Mutating a nanobody against a bacterial DUF5069 protein

The target is a bacterial DUF5069 domain-containing protein, and the sequence here may be just one domain of it. Its binding site is mostly helical and mixes charged and hydrophobic side chains.

Target sequence: MVGLRGPREEVAGLVYFGRMVDKVRLERAGKLPEEYRANLGQAFDRACCEFLGVDYEKLRGRVGEGGTDEEILQWCEGEGRRRDAGERKIWSEYLSKRGWRDEMADRLIFRKKEAGWEGRGEIQTFFDYIDADEGRSW

Starting nanobody: EVQLVESGGGLVQPGGSLTLSCAASGFTFSTYYMAWYRQAPGKKRELVAYIYIGGSTDYMKSVKGRFTISRDNAKNSVYLQMNSLRAEDTAVYYCAADLKYSFSLYWGQGTLVTVSS

Co-folded model of the target and the binder:
Amino acid sequence: MVGLRGPREEVAGLVYFGRMVDKVRLERAGKLPEEYRANLGQAFDRACCEFLGVDYEKLRGRVGEGGTDEEILQWCEGEGRRRDAGERKIWSEYLSKRGWRDEMADRLIFRKKEAGWEGRGEIQTFFDYIDADEGRSW
Amino acid sequence: EVQLVESGGGLVQPGGSLTLSCAASGFTFSTYYMAWYRQAPGKKRELVAYIYIGGSTDYMKSVKGRFTISRDNAKNSVYLQMNSLRAEDTAVYYCAADLKYSFSLYWGQGTLVTVSS
């Protein structure tokens, strides 16, 4: 989908943030598919907002005012909690491995089974699952 | 506000049967995967049964053939029929709701099932 980054793409060392912002941009342009709309502000969006200390609905408003990813992230730092490079790296490594040997692993197994992907051993995390579902290699 | 309320737990003898219910509100029920988890004393919460948006199901090995998960989208409810209960099935059972791309679960408060003679 044009305008939607994969979950691994970084903004200032932070995974997922760019994807979260892209979803808001697409939604505001009327270009976000319905199946994604229920997920807005949930799950990894919520995890990202909690890490930055910002309210998702205020973030939606700020994205609607335009600007670059970096400007929006700077706004988050002013509204919430500034995270240094070390914190961003730790959180990014954690989030990118969700579904691997953790409490989400059985759900990932079932989601792969639903998709007909039991034999795809390269899908080990939910980030892998999202990339596969959206036709990206990683 | 998402709410999940479990009911139907209780004391039952080995070999007995019990039906758990979970009433859901605060979201569009038909667009969620639903699940039952359980947590025995001193153990991690574990996935027991999973029902997909399309109605297909999956189960952990130890309950397959004994437990059946089902859903009624008109009543915003999910059920767990538990047959041939064993002492090792004793646990607090939790209803959980899961979106396709949301990778955090919403949880109920749980209902206790005790299997004891």

The structures are computed rather than measured, so read every effect on binding as a prediction. Numbering runs sequentially along each chain, without an antibody scheme. Each trial mutates the running best, initially the starting nanobody.

Trial 1. What does L105Q in CDR3 do?

Result: Predicted affinity is about the same, and the mutation is not kept. Glutamine rests against target R107 as leucine does, suggesting that this contact tolerates a polar side chain.

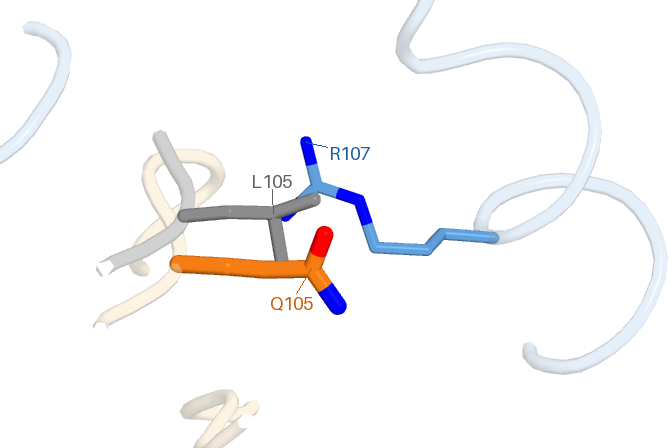
L105Q beside target R107, with the old side chain gray, the new one orange and target residues blue. These views use one predicted model apiece and draw its polar contacts as dashes; the description keeps to bonds found in a majority of the models.

Trial 2. How does Y50L in CDR2 fare?

Result: The variant is expected to be a much weaker binder and is dropped. Tyrosine packs on target F110 and hydrogen-bonds to R111, whereas leucine has neither ring nor hydroxyl. That loss is a plausible cause, but the variant has no reliable modeled pose.

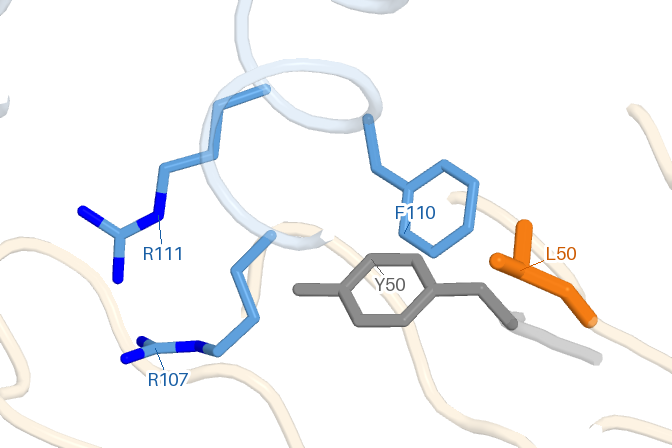
Y50L with target R107, F110 and R111.

Trial 3. What follows from L99G in CDR3?

Result: Predicted affinity is essentially unchanged, and leucine stays. Glycine gives up packing on target A38 and N39, and binder F103 leaves target M104. The backbone hydrogen bond to target R111 survives and may matter more than the side chain.

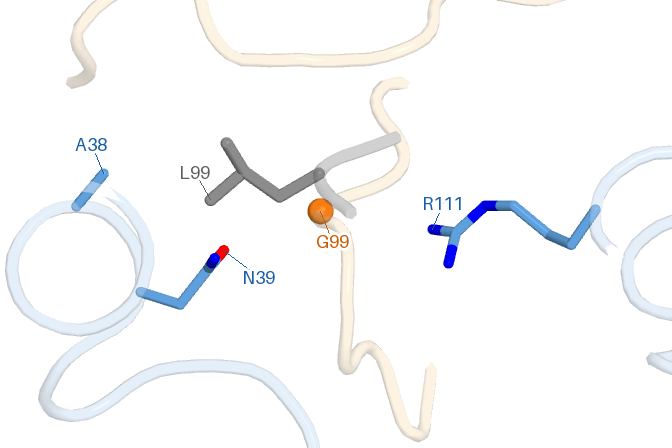
L99G with target A38, N39 and R111.

Trial 4. What about S102I and Y106H, both in CDR3?

Result: Predicted affinity is lower, so neither is kept. The serine only grazes target A43 and R107, while the tyrosine hydrogen-bonds to target Q42. Isoleucine might crowd the loop, or histidine fall short of Q42, but the new pose is too uncertain to tell.

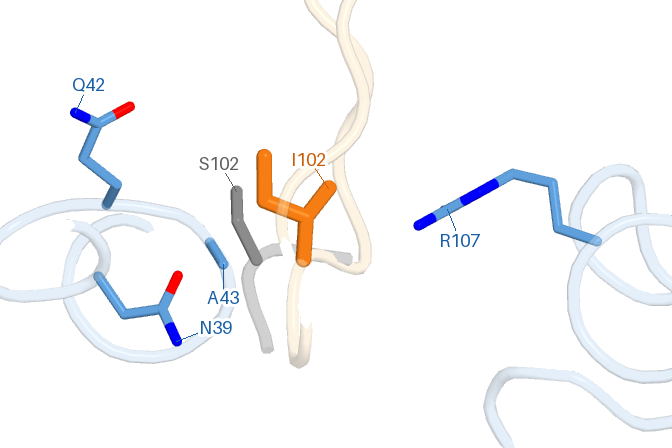
S102I with target N39, Q42, A43 and R107.

Trial 5. How do Y52K in CDR2 and K100Y in CDR3 perform together?

Result: A much weaker binder is expected, and the pair is discarded. Binder Y52 lies against target F110 and E114 and hydrogen-bonds to the F110 backbone. Binder K100 bonds to target R111 through its own backbone. Losing the ring at 52 or adding one at 100 could be responsible, and no dependable pose emerges.

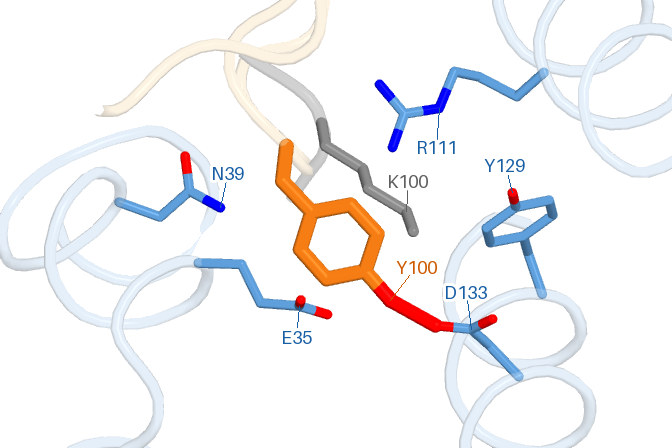
K100Y with target E35, N39, R111, Y129 and D133.

Trial 6. What does F103P in CDR3 do?

Result: Predicted affinity is higher, making this the running best. Proline retains the packing on target F44 and M104 and the backbone hydrogen bond to R107, while binder K100 gains packing on target Y129. Proline restricts the backbone and may hold the loop in a suitable shape.

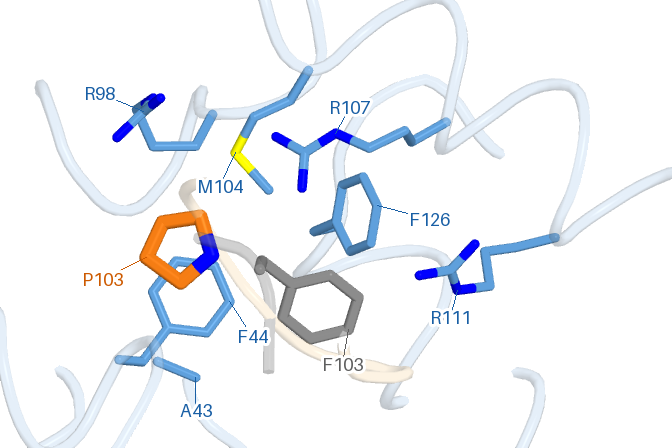
F103P with target residues including F44, M104 and R107.

Trial 7. What happens with T31I in CDR1 and Y52R in CDR2?

Result: This is expected to be a weaker binder and is set aside. Binder position 31 still only brushes target A38. Arginine hydrogen-bonds to the target F110 backbone and packs on E114, but loses tyrosine's packing on F110. CDR3 gains contacts elsewhere, although binder P103 leaves target M104. The missing ring may explain the decline, but neither mutation is isolated.

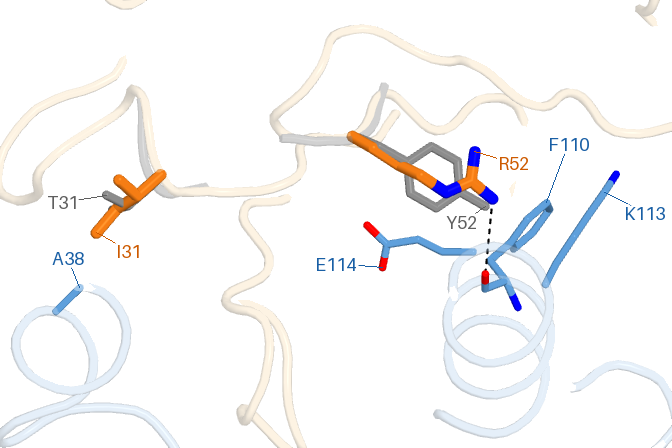
Y52R and T31I with target A38, F110, K113 and E114.

Trial 8. How do L99D and S104Y in CDR3 fare?

Result: Predicted affinity is lower, and the running best stands. Aspartate keeps the backbone bond to target R111 and packs on N39 instead of A38. Tyrosine merely skims target M104 and R107. The added charge and bulk seem to find no useful partners, though the contacts give no clear cause.

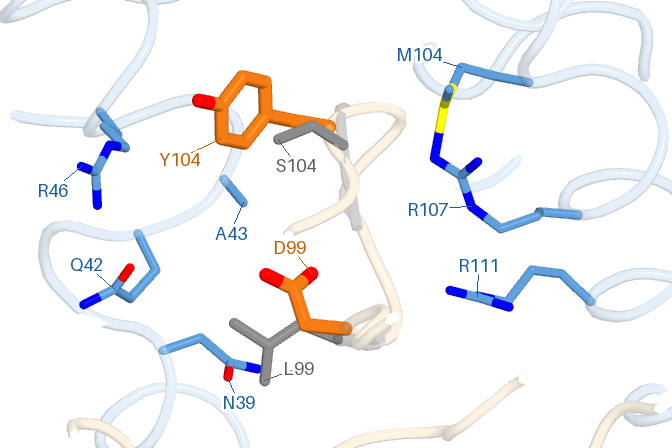
L99D and S104Y with target residues including N39, M104, R107 and R111.

Trial 9. What comes of T31M in CDR1 with D98Y in CDR3?

Result: Predicted affinity is far lower, so both are dropped. Binder T31 hardly reaches the target, but D98 forms salt bridges with target R107 and R111, which neutral tyrosine cannot replace. That makes D98Y the likelier cause, although the variant cannot be placed with confidence.

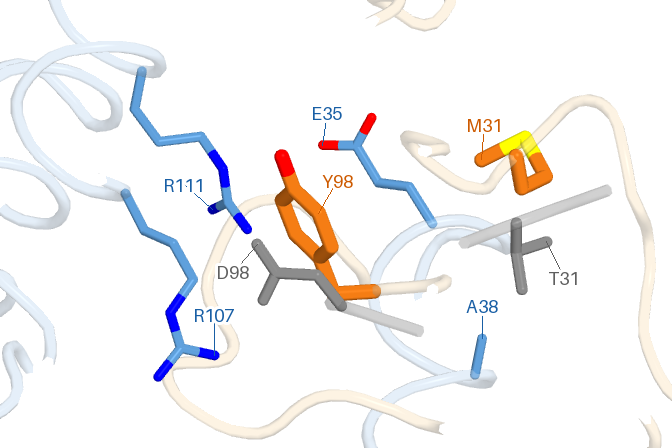
D98Y and T31M with target E35, A38, R107 and R111.

Trial 10. What does S102K in CDR3 do?

Result: A weaker binder is expected, and serine stays. Lysine keeps the packing on target A43 and adds a backbone hydrogen bond to R107, so the contacts do not explain the decline. Positive charge near that arginine may be unfavorable.

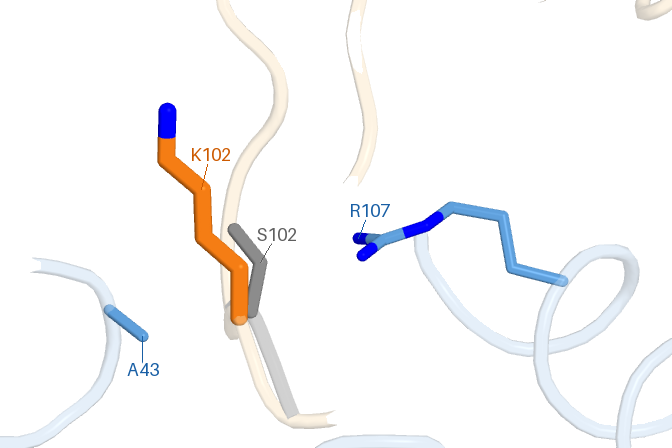
S102K with target A43 and R107.

Trial 11. What about Y33K in CDR1 plus Y50W in CDR2?

Result: Predicted affinity is much lower, and neither carries forward. Binder Y33 packs on target R111 and E114 and hydrogen-bonds to E114, while binder Y50 engages target F110 and R111. Lysine removes a ring, and tryptophan is larger and lacks the hydroxyl. Either could disturb the fit, but the new pose is unreliable.

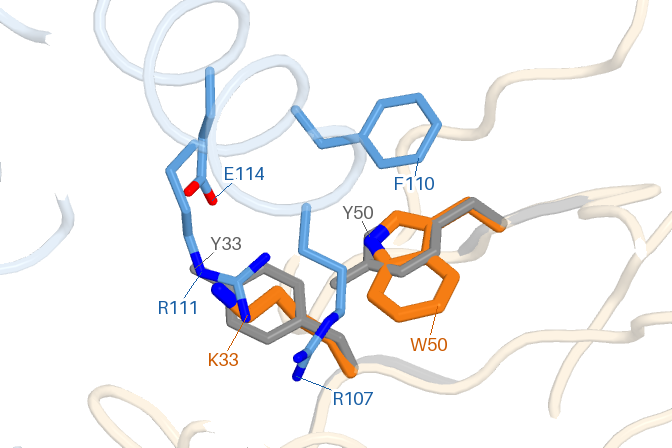
Y33K and Y50W laid onto the earlier design's pose, with target R107, F110, R111 and E114.

Trial 12. How do I53R in CDR2 and S104E in CDR3 perform?

Result: The variant is expected to be a stronger binder and becomes the running best. The old side chains make little steady contact. Arginine now forms salt bridges with target E35 and E114, and glutamate with target R46. Binder K100 also pairs with target E35. Complementary charge probably helps, though the credit cannot be divided.

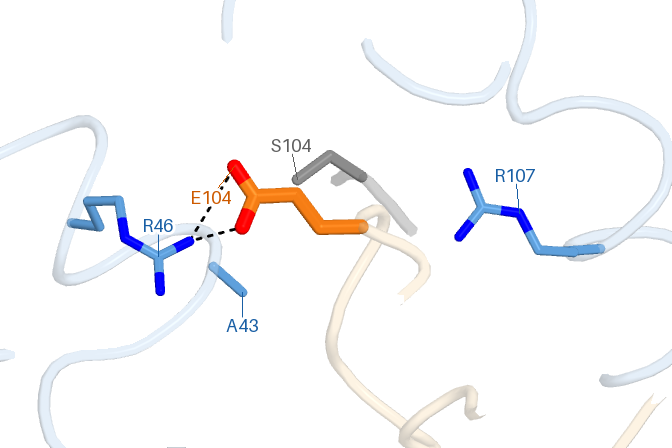
S104E with target A43, R46 and R107.

Trial 13. What follows from T31D in CDR1 and D58E in CDR2?

Result: Predicted affinity is higher, and both join the running best. Binder position 31 remains at the fringe of target A38. The longer glutamate keeps the salt bridge to target K113 and adds packing on F110 and K113, and binder Y52 regains its bond to the target F110 backbone. These gains may outweigh the lost bridges to target E35 and binder P103's lost bond to target R107. Neither mutation is tested alone.

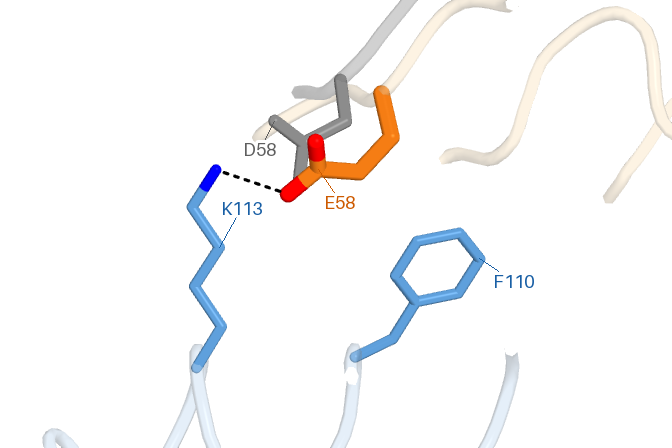
D58E with target F110 and K113.

Trial 14. What happens with Y52F in CDR2 and D98L in CDR3?

Result: A far weaker binder is expected, so the pair is rejected. Phenylalanine lacks the hydroxyl for bonding to the target F110 backbone, and leucine lacks the charge for target R107 and R111. Either loss could matter, and there is no trustworthy pose to inspect.

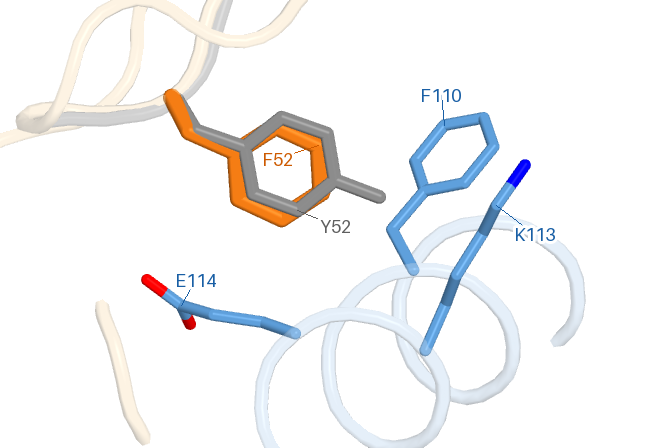
Y52F laid onto the earlier design's pose, with target F110, K113 and E114.

Trial 15. How do Y33D in CDR1 and the reversion R53I in CDR2 fare?

Result: Predicted affinity is far lower, and neither is kept. Aspartate gains a salt bridge to target R111 but loses tyrosine's packing and its hydrogen bond to E114. Isoleucine gives up the bridge to target E114, and binder L99 and K100 lose their backbone bonds to target R111. The new contacts apparently cannot replace this network.

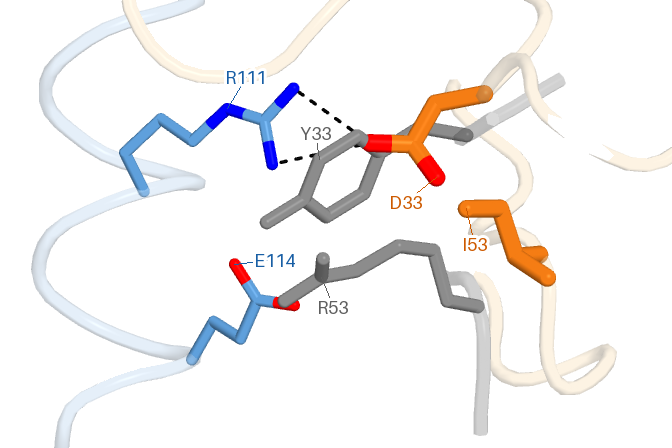
Y33D and R53I with target R111 and E114.

Trial 16. What do Y52N in CDR2 and Y101E in CDR3 do?

Result: The variant is expected to be a weaker binder and is not kept. Asparagine hydrogen-bonds to target E114 but leaves F110. Binder Y101 packs on target Y36, Y129, I130 and D133 and hydrogen-bonds to D133. Glutamate instead pairs with target R19, bonds through its backbone to N39 and packs on F44 and I130, close to the like-charged E134. Among other shifts, binder Y50 and R53 lose their polar links to the target. Repulsion and lost aromatic packing may both contribute.

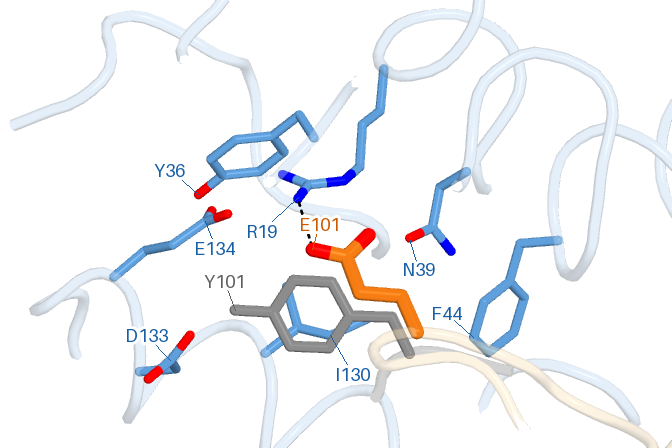
Y101E with target residues including R19, Y36, I130, D133 and E134.

The overall best comes from trial 13 and carries T31D, I53R, D58E, F103P and S104E. Its predicted affinity is far higher than the starting nanobody's, and its interface is modeled with confidence.

Final sequence: EVQLVESGGGLVQPGGSLTLSCAASGFTFSDYYMAWYRQAPGKKRELVAYIYRGGSTEYMKSVKGRFTISRDNAKNSVYLQMNSLRAEDTAVYYCAADLKYSPELYWGQGTLVTVSS

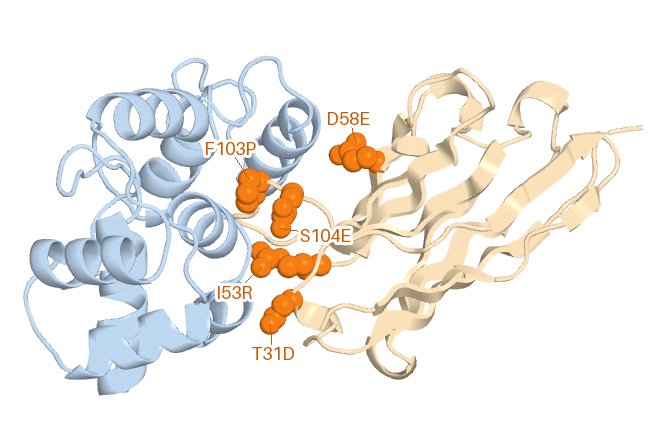
The final complex, with the target pale blue, the binder pale orange and side chains that differ from the start as orange spheres.

The predictions favor a binder that surrounds the target helix running from R107 to E114. Tyrosines at binder positions 33, 50 and 52 supply packing and hydrogen bonds. Charges complement the target, with binder D98 facing R107 and R111, binder E58 facing K113, binder R53 facing E114 and, beyond that helix, binder E104 facing R46. In CDR3, the predictions also favor tyrosine at 101 against target Y36, Y129 and I130, a small serine at 102, and proline at 103 against target F44 and M104.

Binder positions 99 and 105 tolerate glycine and glutamine respectively, and position 31 makes little contact. The predictions argue against replacing the interface tyrosines, removing the charge at 98, or placing bulk or positive charge at 102. Of these preferences, those at 50, 102 and 103 have support from single mutations, while the others are inferred from pairs.